# Nanobody substitutions against a putative pre-16S rRNA nuclease

The target is a putative pre-16S rRNA nuclease from Gammaproteobacteria, possibly just one domain of it. The modelled site spans a helix bearing arginines, neighbouring strands and loops, and residues near both ends of the chain.

Target sequence: MPNQNLIALGFDFGMKRIGVAVGQTVTHSANAIAILKAQDGVPDWEKIKMLIETWHANVLVVGIPYNMDGSEQTLTFAARKFARKLQMRFGLPVSMVDERLTTIEAKRQWYEQGLTKRPQHLDNYAAKLILEQWLQEQKNE

The binder is a 113-residue nanobody with three binding loops, CDR1 to CDR3.

Starting sequence: EVQLVESGGGVVQPGGSLRLSCVASRILDDDFTIAWYRQTPGNQRDWLATIASSGRTIYADSVKGRFTVSRDNAKNTVYLQMNSLRPEDTALYYCRDQFYGYWGQGTLVTVSS

A model of the two together, with the target as the first chain:
């Protein structure tokens, strides 16, 4: 039987911008849906509330931006703080996903599509890949 | 750092029940989401259930209705109550901190007639 049909929002955290994607365990795919402005990592929480309510999200997923060697950086701590605030404000389960592989995969897909410039929409793409990685981890295989 | 220790595994007959515990070494329950996974030989770890610090839960379809996750924040402990156990539930069971990604060492559950 397939996994529970969960609706998830995925977040690509940044200090000035936060990419958002939505996905479902039933399709194991995600779509980028928003870029939220942030001030020092603080978004408009009402916009996130509206996204949760609009999509009926059951779970929130946040990318965790480690250095490539696995060590933590300033953005790593900020991303965890953002994840804690999501859990405290909305009460939903929050999971973090290691961004190192999704960043590499985003670059690979970018080059395979023949794109030579990295436009701002890559932030949306990162959120999609973060959430798709989480969705793959939820498969029972 | 967070250390997670699972316990409560053992041998049980089909249809039986077990309760697993996951004890965290730090008081982080207000800030953390904990998940249970299991692993059978030759396979990747399978997600089973997740519980937020609020107590809100989500379950894999394979265990929904049979397994229940709960938490006791005063004891820094998350529980996995497993009912109606089947031979295919035989596995090494792990808890994982979803914010830092720390794993416990696992506790073995064997369901055999």
């Amino acid at each position: 039987m397939p996994n529970q049909n969960l609706i998830a929002l995925g977040f690509d955290f940044g200090m000035k911008r936060i990419g958002v994607a939505v996905g479902q365990t039933v399709t194991h795919s995600a779509n980028a849906i928003a870029i939220l402005k942030a001030q020092d990592g603080v978004p408009d929480w009402e916009k996130i509330k509206m996204l949760i309510e609009t999509w009926h999200a059951n779970v929130l997923v946040v990318g965790i931006p480690y250095n490539m060697d696995g060590s933590e950086q300033t953005l790593t701590f900020a991303a965890r703080k953002f994840a804690r605030k999501l859990q405290m404000r909305f009460g939903l389960p929050v999971s973090m996903v290691d961004e190192r592989l999704t960043t590499i995969e985003a670059k690979r897909q970018w080059y395979e599509q023949g794109l030579t410039k990295r436009p701002q929409h890559l932030d949306n793409y990162a959120a999609k890949l973060i959430l798709e990685q989480w969705l793959q981890e939820q498969k029972n295989e | 750092e967070v250390q997670l220790v699972e316990s409560g595994g053992g041998v049980v007959q089909p249809g039986g029940s077990l309760r697993l515990s996951c004890v965290a070494s730090r008081i982080l329950d207000d800030d953390f989401t904990i998940a249970w996974y299991r692993q059978t030989p030759g396979n990747q770890r399978d997600w089973l259930a997740t519980i937020a610090s609020s107590g809100r839960t989500i379950y894999a379809d394979s265990v929904k209705g049979r397994f229940t996750v709960s938490r006791d924040n005063a004891k820094n402990t998350v529980y996995l109550q497993m009912n109606s156990l089947r031979p295919e539930d035989t596995a090494l069971y792990y808890c994982r901190d979803q914010f830092y990604g720390y794993w416990g060492q696992g506790t073995l559950v064997t369901v055999s007639s």

All structures and binding effects here are computed, and none has been checked by experiment. Residues are numbered sequentially along each chain, not by an antibody scheme. Each design is made from and compared with the baseline, the best design so far.

## Asp31 to Asn

In the binder's CDR1, Asp31 rests against target Arg84 and hydrogen-bonds through its backbone to Gln87. What happens when it becomes uncharged Asn?

Result: The design ranks higher and becomes the baseline. Asn31 keeps the backbone bond but leaves Arg84, so the contacts do not explain the gain.

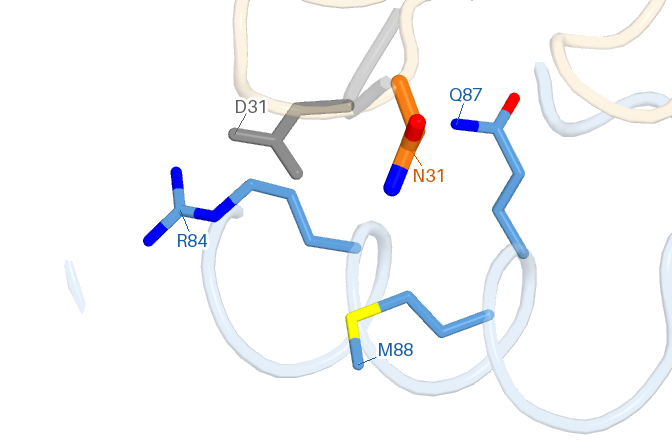
Asp31 to Asn near target Arg84, Gln87 and Met88, with the old side chain gray, the new one orange and target residues blue. In every panel, a dashed line is a polar contact in that particular model; the text goes by what most predictions agree on, which may be fewer bonds.

## Ser54 to Leu

Ser54 in CDR2 touches target Gly91 and hydrogen-bonds to its backbone. How does nonpolar Leu compare?

Result: The substitution is predicted to be neutral, and Ser stays. Leu54 only brushes target Gln87, Met88 and Gly91, suggesting that the lost bond matters little.

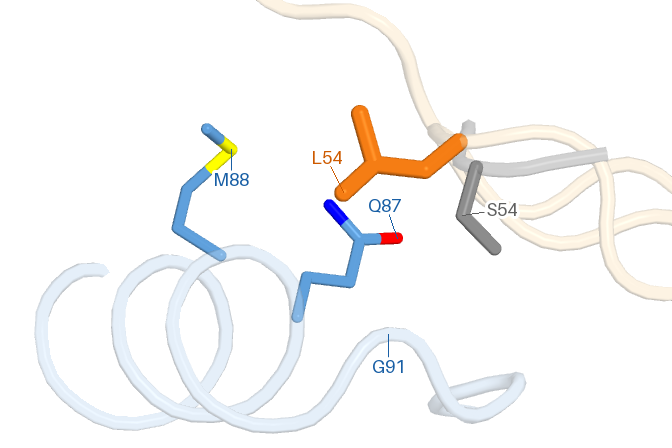
Ser54 to Leu beside target Gln87, Met88 and Gly91.

## Asp30 to Ser

CDR1's Asp30 lies against target Arg84. What does a smaller, uncharged Ser do here?

Result: The ranking is essentially unchanged, so Asp remains. Ser30 makes no lasting contact with the target, and this position seems to contribute little.

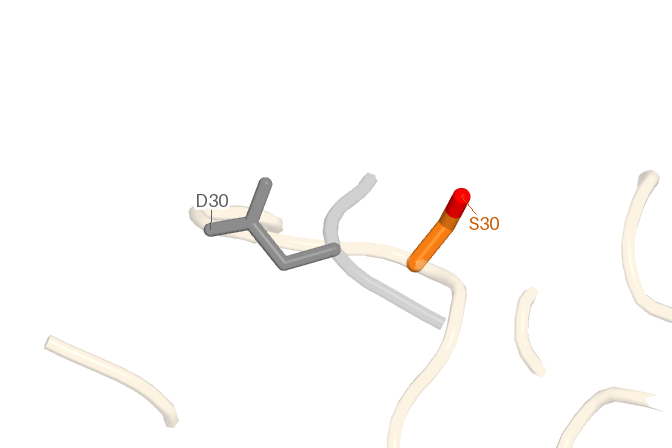
Asp30 to Ser, with the old binder overlaid on the new pose and no target residue near enough to draw.

## Gly101 to Leu

Gly101 in CDR3 has no consistent contact with the target. What follows from giving it a Leu side chain?

Result: This is predicted to be beneficial and joins the baseline. Leu101 settles against target Ile64 and Met96, while binder Phe99 gains a backbone hydrogen bond to Arg80. Covering those hydrophobic side chains probably accounts for the gain.

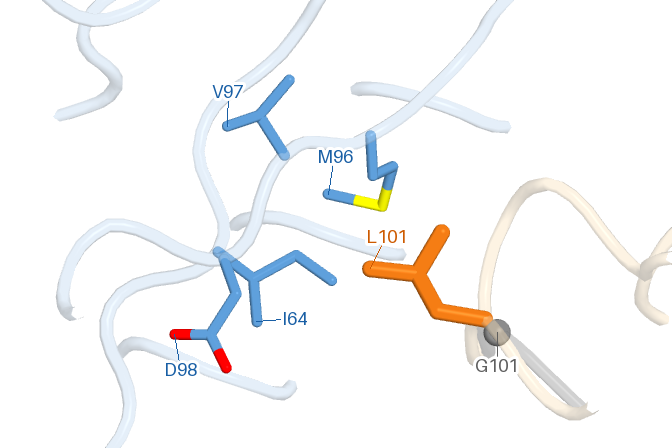
Gly101 to Leu with target Ile64, Met96, Val97 and Asp98.

## Thr33 to Ile

Thr33 in CDR1 hydrogen-bonds to target Gln87 and sits against Pro93 and Val94. How does Ile, also branched but nonpolar, fare?

Result: It ranks far lower and is dropped. Ile33 touches Gln87 and Val94 without the hydrogen bond, and binder Gln98 loses its packing against target Ser95, though CDR2 gains contacts. The spot likely needs a small side chain with a hydroxyl.

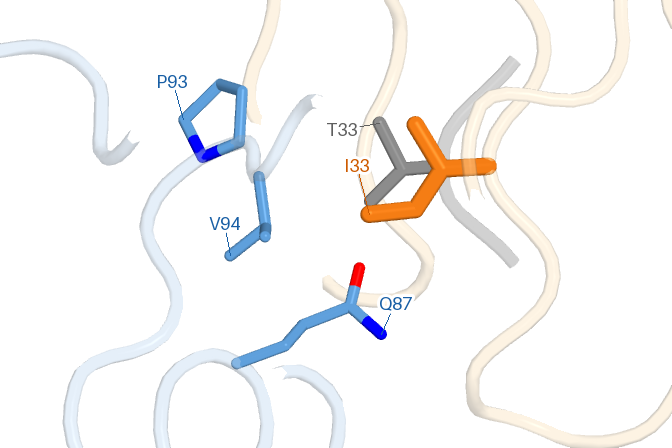
Thr33 to Ile among target Gln87, Pro93 and Val94.

## Tyr100 to Gly

CDR3's Tyr100 leans on target Arg80 and hydrogen-bonds to Arg84. What if Gly takes its place?

Result: The substitution is expected to hurt greatly, and Tyr stays. No reliable model of the complex emerges. Gly removes the ring that lies along Arg80 and may also loosen the loop.

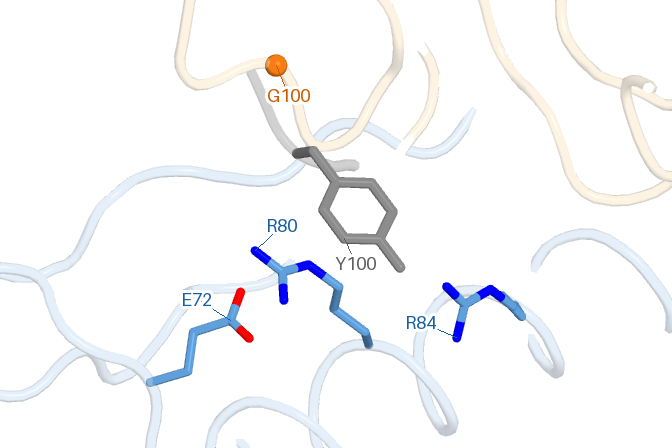
Tyr100 to Gly, overlaid on the earlier pose, with target Glu72, Arg80 and Arg84.

## Phe99 to Ala

Phe99 in CDR3 nestles among target Ala83, Arg84, Gln87, Val94 and Met96, with a backbone hydrogen bond to Arg80. What is the effect of Ala?

Result: The design ranks far lower and is set aside. Its placement on the target is uncertain. A methyl group presumably leaves the hollow between helix and strand unfilled.

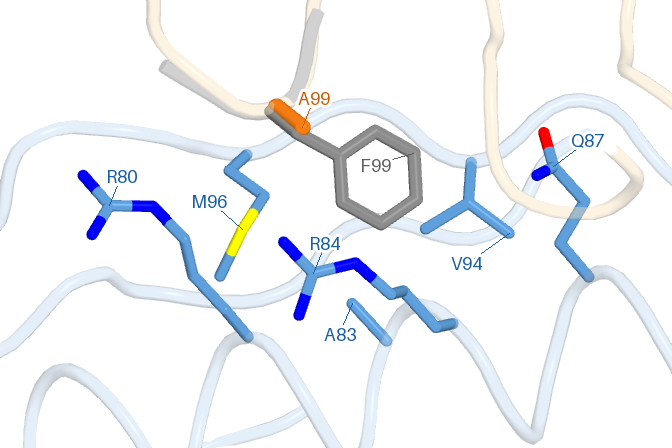
Phe99 to Ala, overlaid on the earlier pose, with target Ala83, Arg84, Val94 and Met96.

## Tyr100 to Thr

Binder Tyr100 contacts target Arg80 and Arg84. How does Thr, with a hydroxyl but no ring, compare?

Result: Thr is predicted to be deleterious, though less so than Gly, and is not kept. It loses both arginines and merely grazes target Tyr66, while binder Asn31, Ala52 and Ser53 gain contacts with Gln87. A hydroxyl apparently cannot replace the ring's reach and surface.

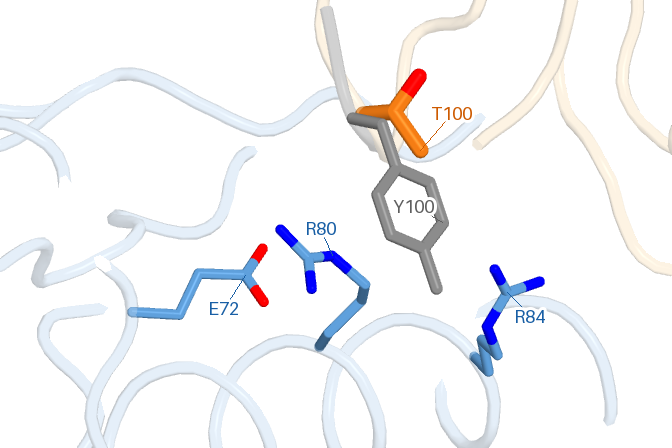
Tyr100 to Thr near target Glu72, Arg80 and Arg84.

## Ile58 to Gln

Ile58 in CDR2 lies against target Leu6 and Val59. What does polar Gln do there?

Result: It ranks much lower, so Ile remains. Gln58 touches target Leu6 and Pro93 and hydrogen-bonds to the backbone of target Asn58, but leaves Val59. The new bond probably cannot repay placing an amide on a hydrophobic patch.

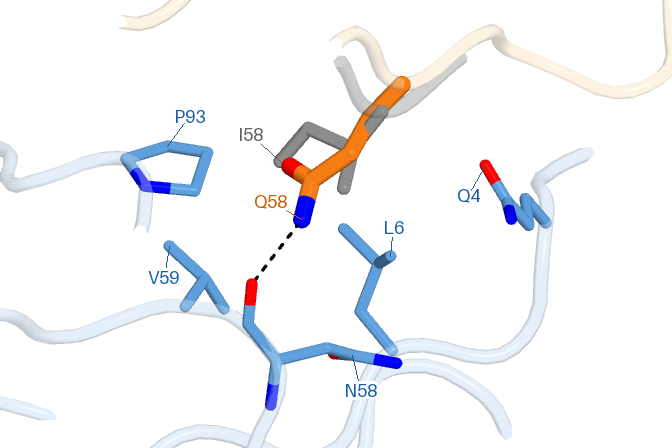
Ile58 to Gln with target Leu6, Asn58, Val59 and Pro93.

## Leu28 to Pro, Phe32 to Met and Thr33 to Ser

In CDR1, Leu28 makes no regular target contact, Phe32 skims target Gln87, and Thr33 hydrogen-bonds to Gln87 while touching Pro93 and Val94. How do Pro28, Met32 and Ser33 fare together?

Result: The combination is expected to help and becomes the baseline. Pro28 stays clear of the target, and Met32 still only skims Gln87. Ser33 hydrogen-bonds to Gln87 through both side chain and backbone, and to the Val94 backbone. A small hydroxyl may fit well here, but no single substitution can be credited.

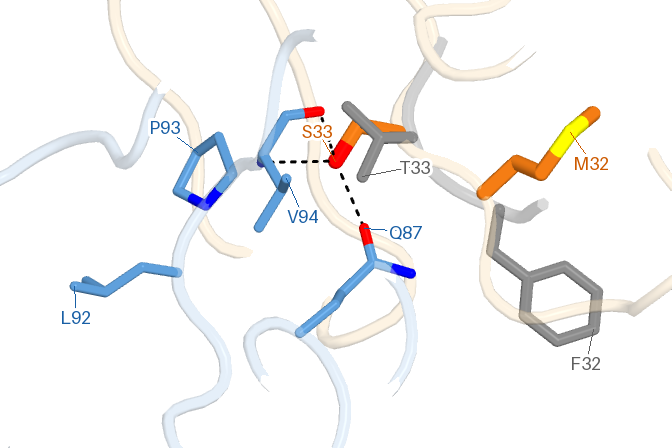
Thr33 to Ser and Phe32 to Met near target Gln87, Pro93 and Val94.

## Asp29 to Asn

In this baseline, CDR1's Asp29 lies against target Arg84 and forms a salt bridge with it. What does uncharged Asn do here?

Result: The design ranks lower, and Asp stays. Asn29 hardly reaches Arg84, and binder Asn31 and Ser33 lose their bonds to Gln87, despite new contacts from CDR2 and Phe99. The salt bridge likely holds CDR1 in position.

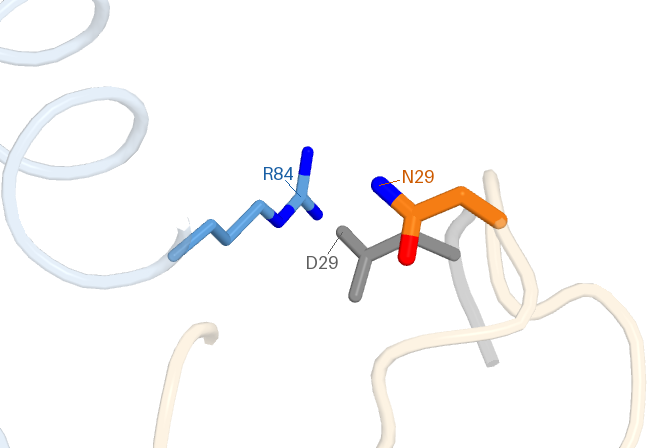
Asp29 to Asn beside target Arg84.

## Thr50 to Arg, Ile58 to Thr and Leu101 to Asp

Thr50 in CDR2 touches target Pro93, Ile58 covers Leu6, Val59 and Pro93, and Leu101 in CDR3 meets Ile64 and Met96. What comes of Arg50, Thr58 and Asp101 together?

Result: The set is predicted to be strongly deleterious and is discarded. Modelling yields no dependable pose. Each substitution brings charge or polarity to a hydrophobic surface, so any of them could be responsible.

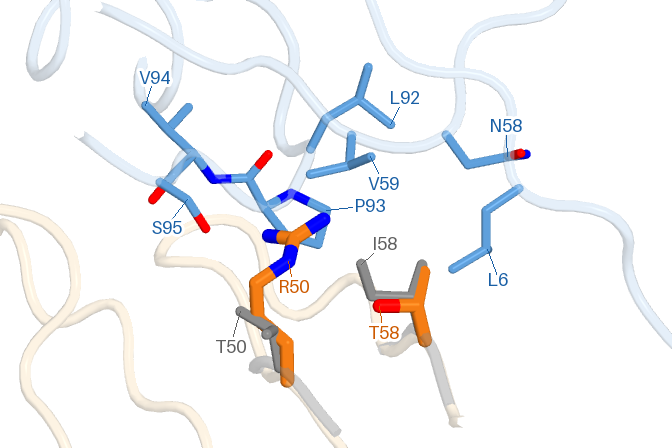
Thr50 to Arg and Ile58 to Thr, overlaid on the earlier pose, with target Leu6, Val59 and Pro93.

## Phe99 to Leu

Binder Phe99 occupies the hollow lined by target Ala83, Arg84, Gln87, Val94 and Met96. How does aliphatic Leu compare?

Result: Leu ranks lower and is not adopted. It retains Arg84, Met96 and the backbone bond to Arg80, but loses Ala83, Gln87 and Val94. It seems to fill only part of the space.

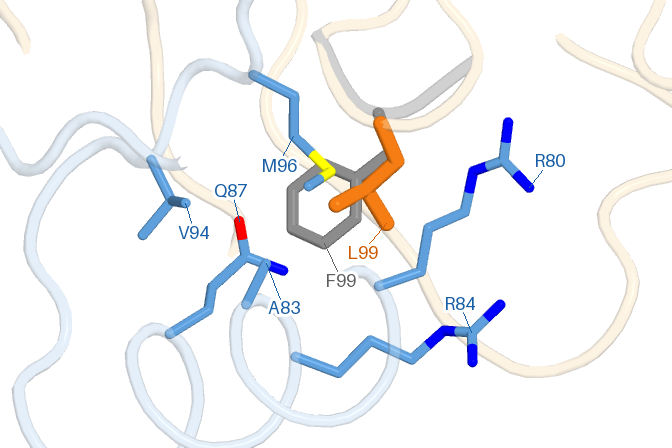
Phe99 to Leu among target Ala83, Arg84, Gln87, Val94 and Met96.

## Phe99 to Pro

Besides its ring contacts, binder Phe99 hydrogen-bonds through its backbone to target Arg80. What happens with Pro?

Result: A large drop in rank leaves the baseline in place. The binder cannot be positioned with confidence. Pro lacks Phe's reach, and its constrained backbone may reshape CDR3.

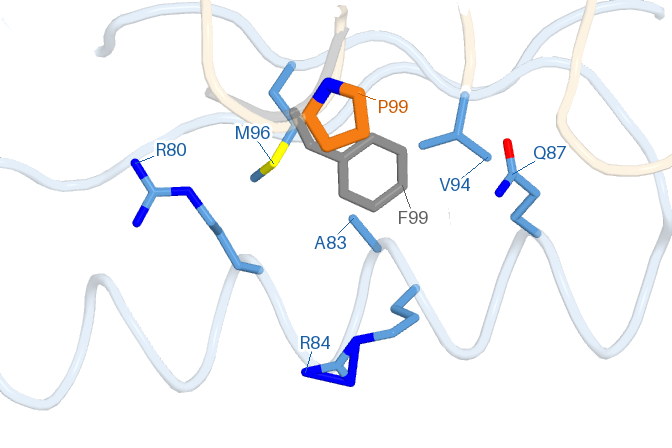
Phe99 to Pro, overlaid on the earlier pose, with target Arg80, Ala83, Val94 and Met96.

## Asn31 to Tyr, Arg56 to Asn and Ile58 to Phe

Asn31 in CDR1 makes a backbone bond to target Gln87. In CDR2, Arg56 rests on target Leu92, and Ile58 on Leu6, Val59 and Pro93. How do Tyr31, Asn56 and Phe58 fare?

Result: Together they are expected to hurt badly, and none is kept. The modelled complex is unreliable. The new rings may crowd the interface, or Asn may fall short of Leu92, but these effects cannot be separated.

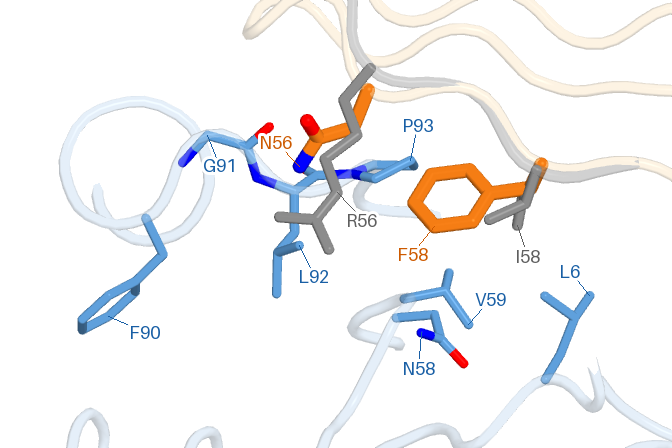
Ile58 to Phe and Arg56 to Asn, overlaid on the earlier pose, with target Leu6, Val59, Leu92 and Pro93.

## Phe99 to His

The ring of binder Phe99 touches target Ala83, Val94 and Met96, along with Arg84 and Gln87. What does another aromatic residue, His, do?

Result: His ranks far lower, so Phe stays. No trustworthy pose is found. Given the milder loss with Leu, hydrophobic bulk appears to matter more than aromaticity alone.

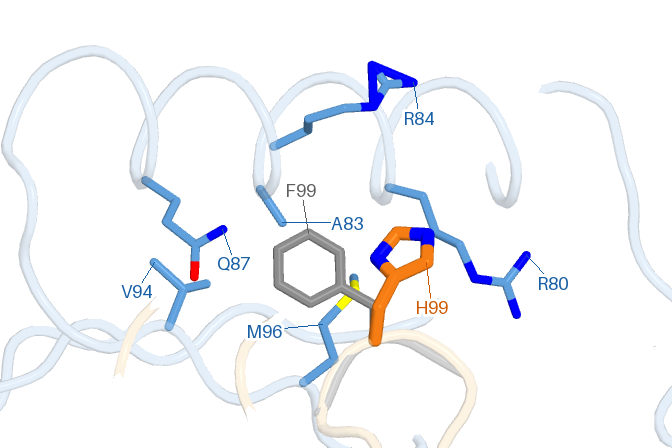
Phe99 to His, overlaid on the earlier pose, with target Ala83, Arg84, Val94 and Met96.

## Ala52 to Tyr

Ala52 in CDR2 sits against target Pro93. What is the effect of the much larger Tyr?

Result: It is predicted to be highly deleterious and is not retained. Tyr52 touches Pro93 and Val94 and hydrogen-bonds to Ser95, but the binder shifts. Its Tyr100 gains a backbone bond to target Tyr66, while Asp29 loses its packing on Arg84, and Asn31 and Ser33 lose their backbone bonds to Gln87. The ring probably finds room only by displacing CDR1.

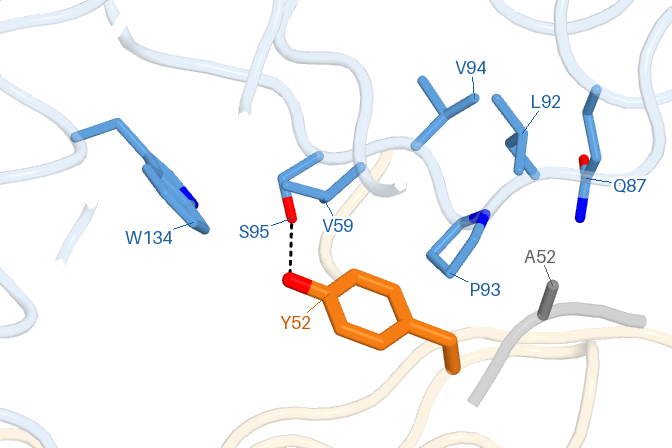
Ala52 to Tyr with target Gln87, Pro93, Val94 and Ser95.

## Asn31 to Leu, Phe99 to Ile and Tyr100 to His

Binder Asn31 bonds through its backbone to target Gln87, Phe99 fills the hollow by Val94 and Met96, and Tyr100 lies along Arg80. What do Leu31, Ile99 and His100 do together?

Result: The design ranks lower and is not carried forward. Leu31 drifts off the target, Ile99 touches Arg80, Val94 and Met96, and His100 keeps Arg80. Binder Ser33 loses its bonds to Gln87, and Leu101 loses target Ile64. Both loops seem less well seated, though no single cause is isolated.

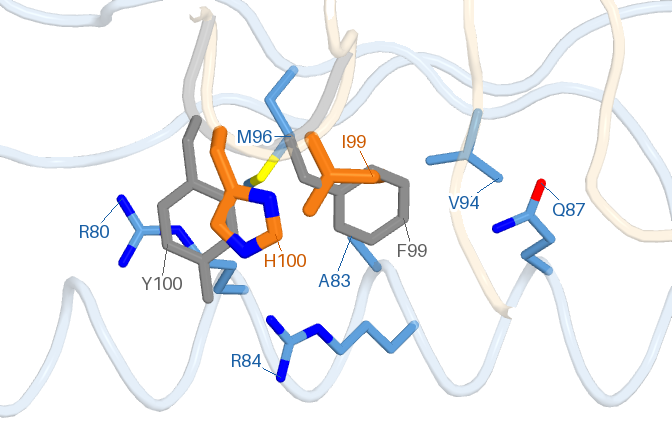
Phe99 to Ile and Tyr100 to His with target Arg80, Arg84, Val94 and Met96.

## The final design

The best design combines Leu28 to Pro, Asp31 to Asn, Phe32 to Met, Thr33 to Ser and Gly101 to Leu. It ranks far higher than the start, and its interface is predicted with confidence.

Final sequence: EVQLVESGGGVVQPGGSLRLSCVASRIPDDNMSIAWYRQTPGNQRDWLATIASSGRTIYADSVKGRFTVSRDNAKNTVYLQMNSLRPEDTALYYCRDQFYLYWGQGTLVTVSS

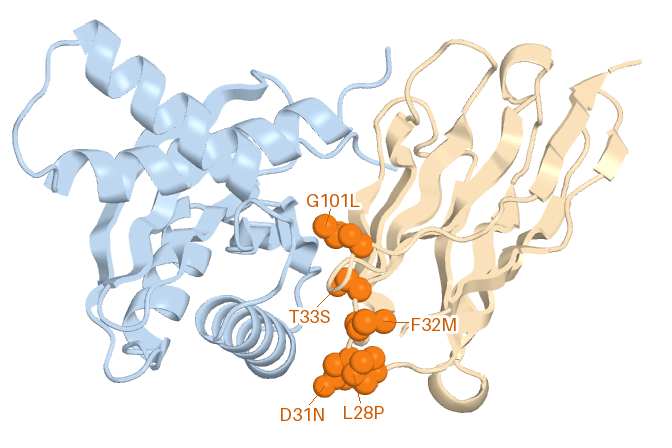
The final complex, with the target pale blue, the binder pale orange and side chains that differ from the start as orange spheres.

## What this target wants

In CDR3, the predictions favor a large hydrophobic ring at position 99, where Phe outranks every alternative tried. They also favor Tyr100 along target Arg80, and hydrophobic Leu101 against target Ile64 and Met96.

In CDR1, they favor a negative charge at 29 to pair with target Arg84, Asn over Asp at 31, and a small hydroxyl at 33 to bond with target Gln87. In CDR2, they favor a small residue at 52 and aliphatic Ile at 58, over target Leu6, Val59 and Pro93. Positions 30 and 54 tolerate the substitutions tried.

The models argue against shrinking 99 or 100, adding bulk at 33 or 52, and putting polar groups on the hydrophobic patches. New hydrogen bonds are not expected to help when they come at the cost of that packing or of CDR1's hold on the target helix.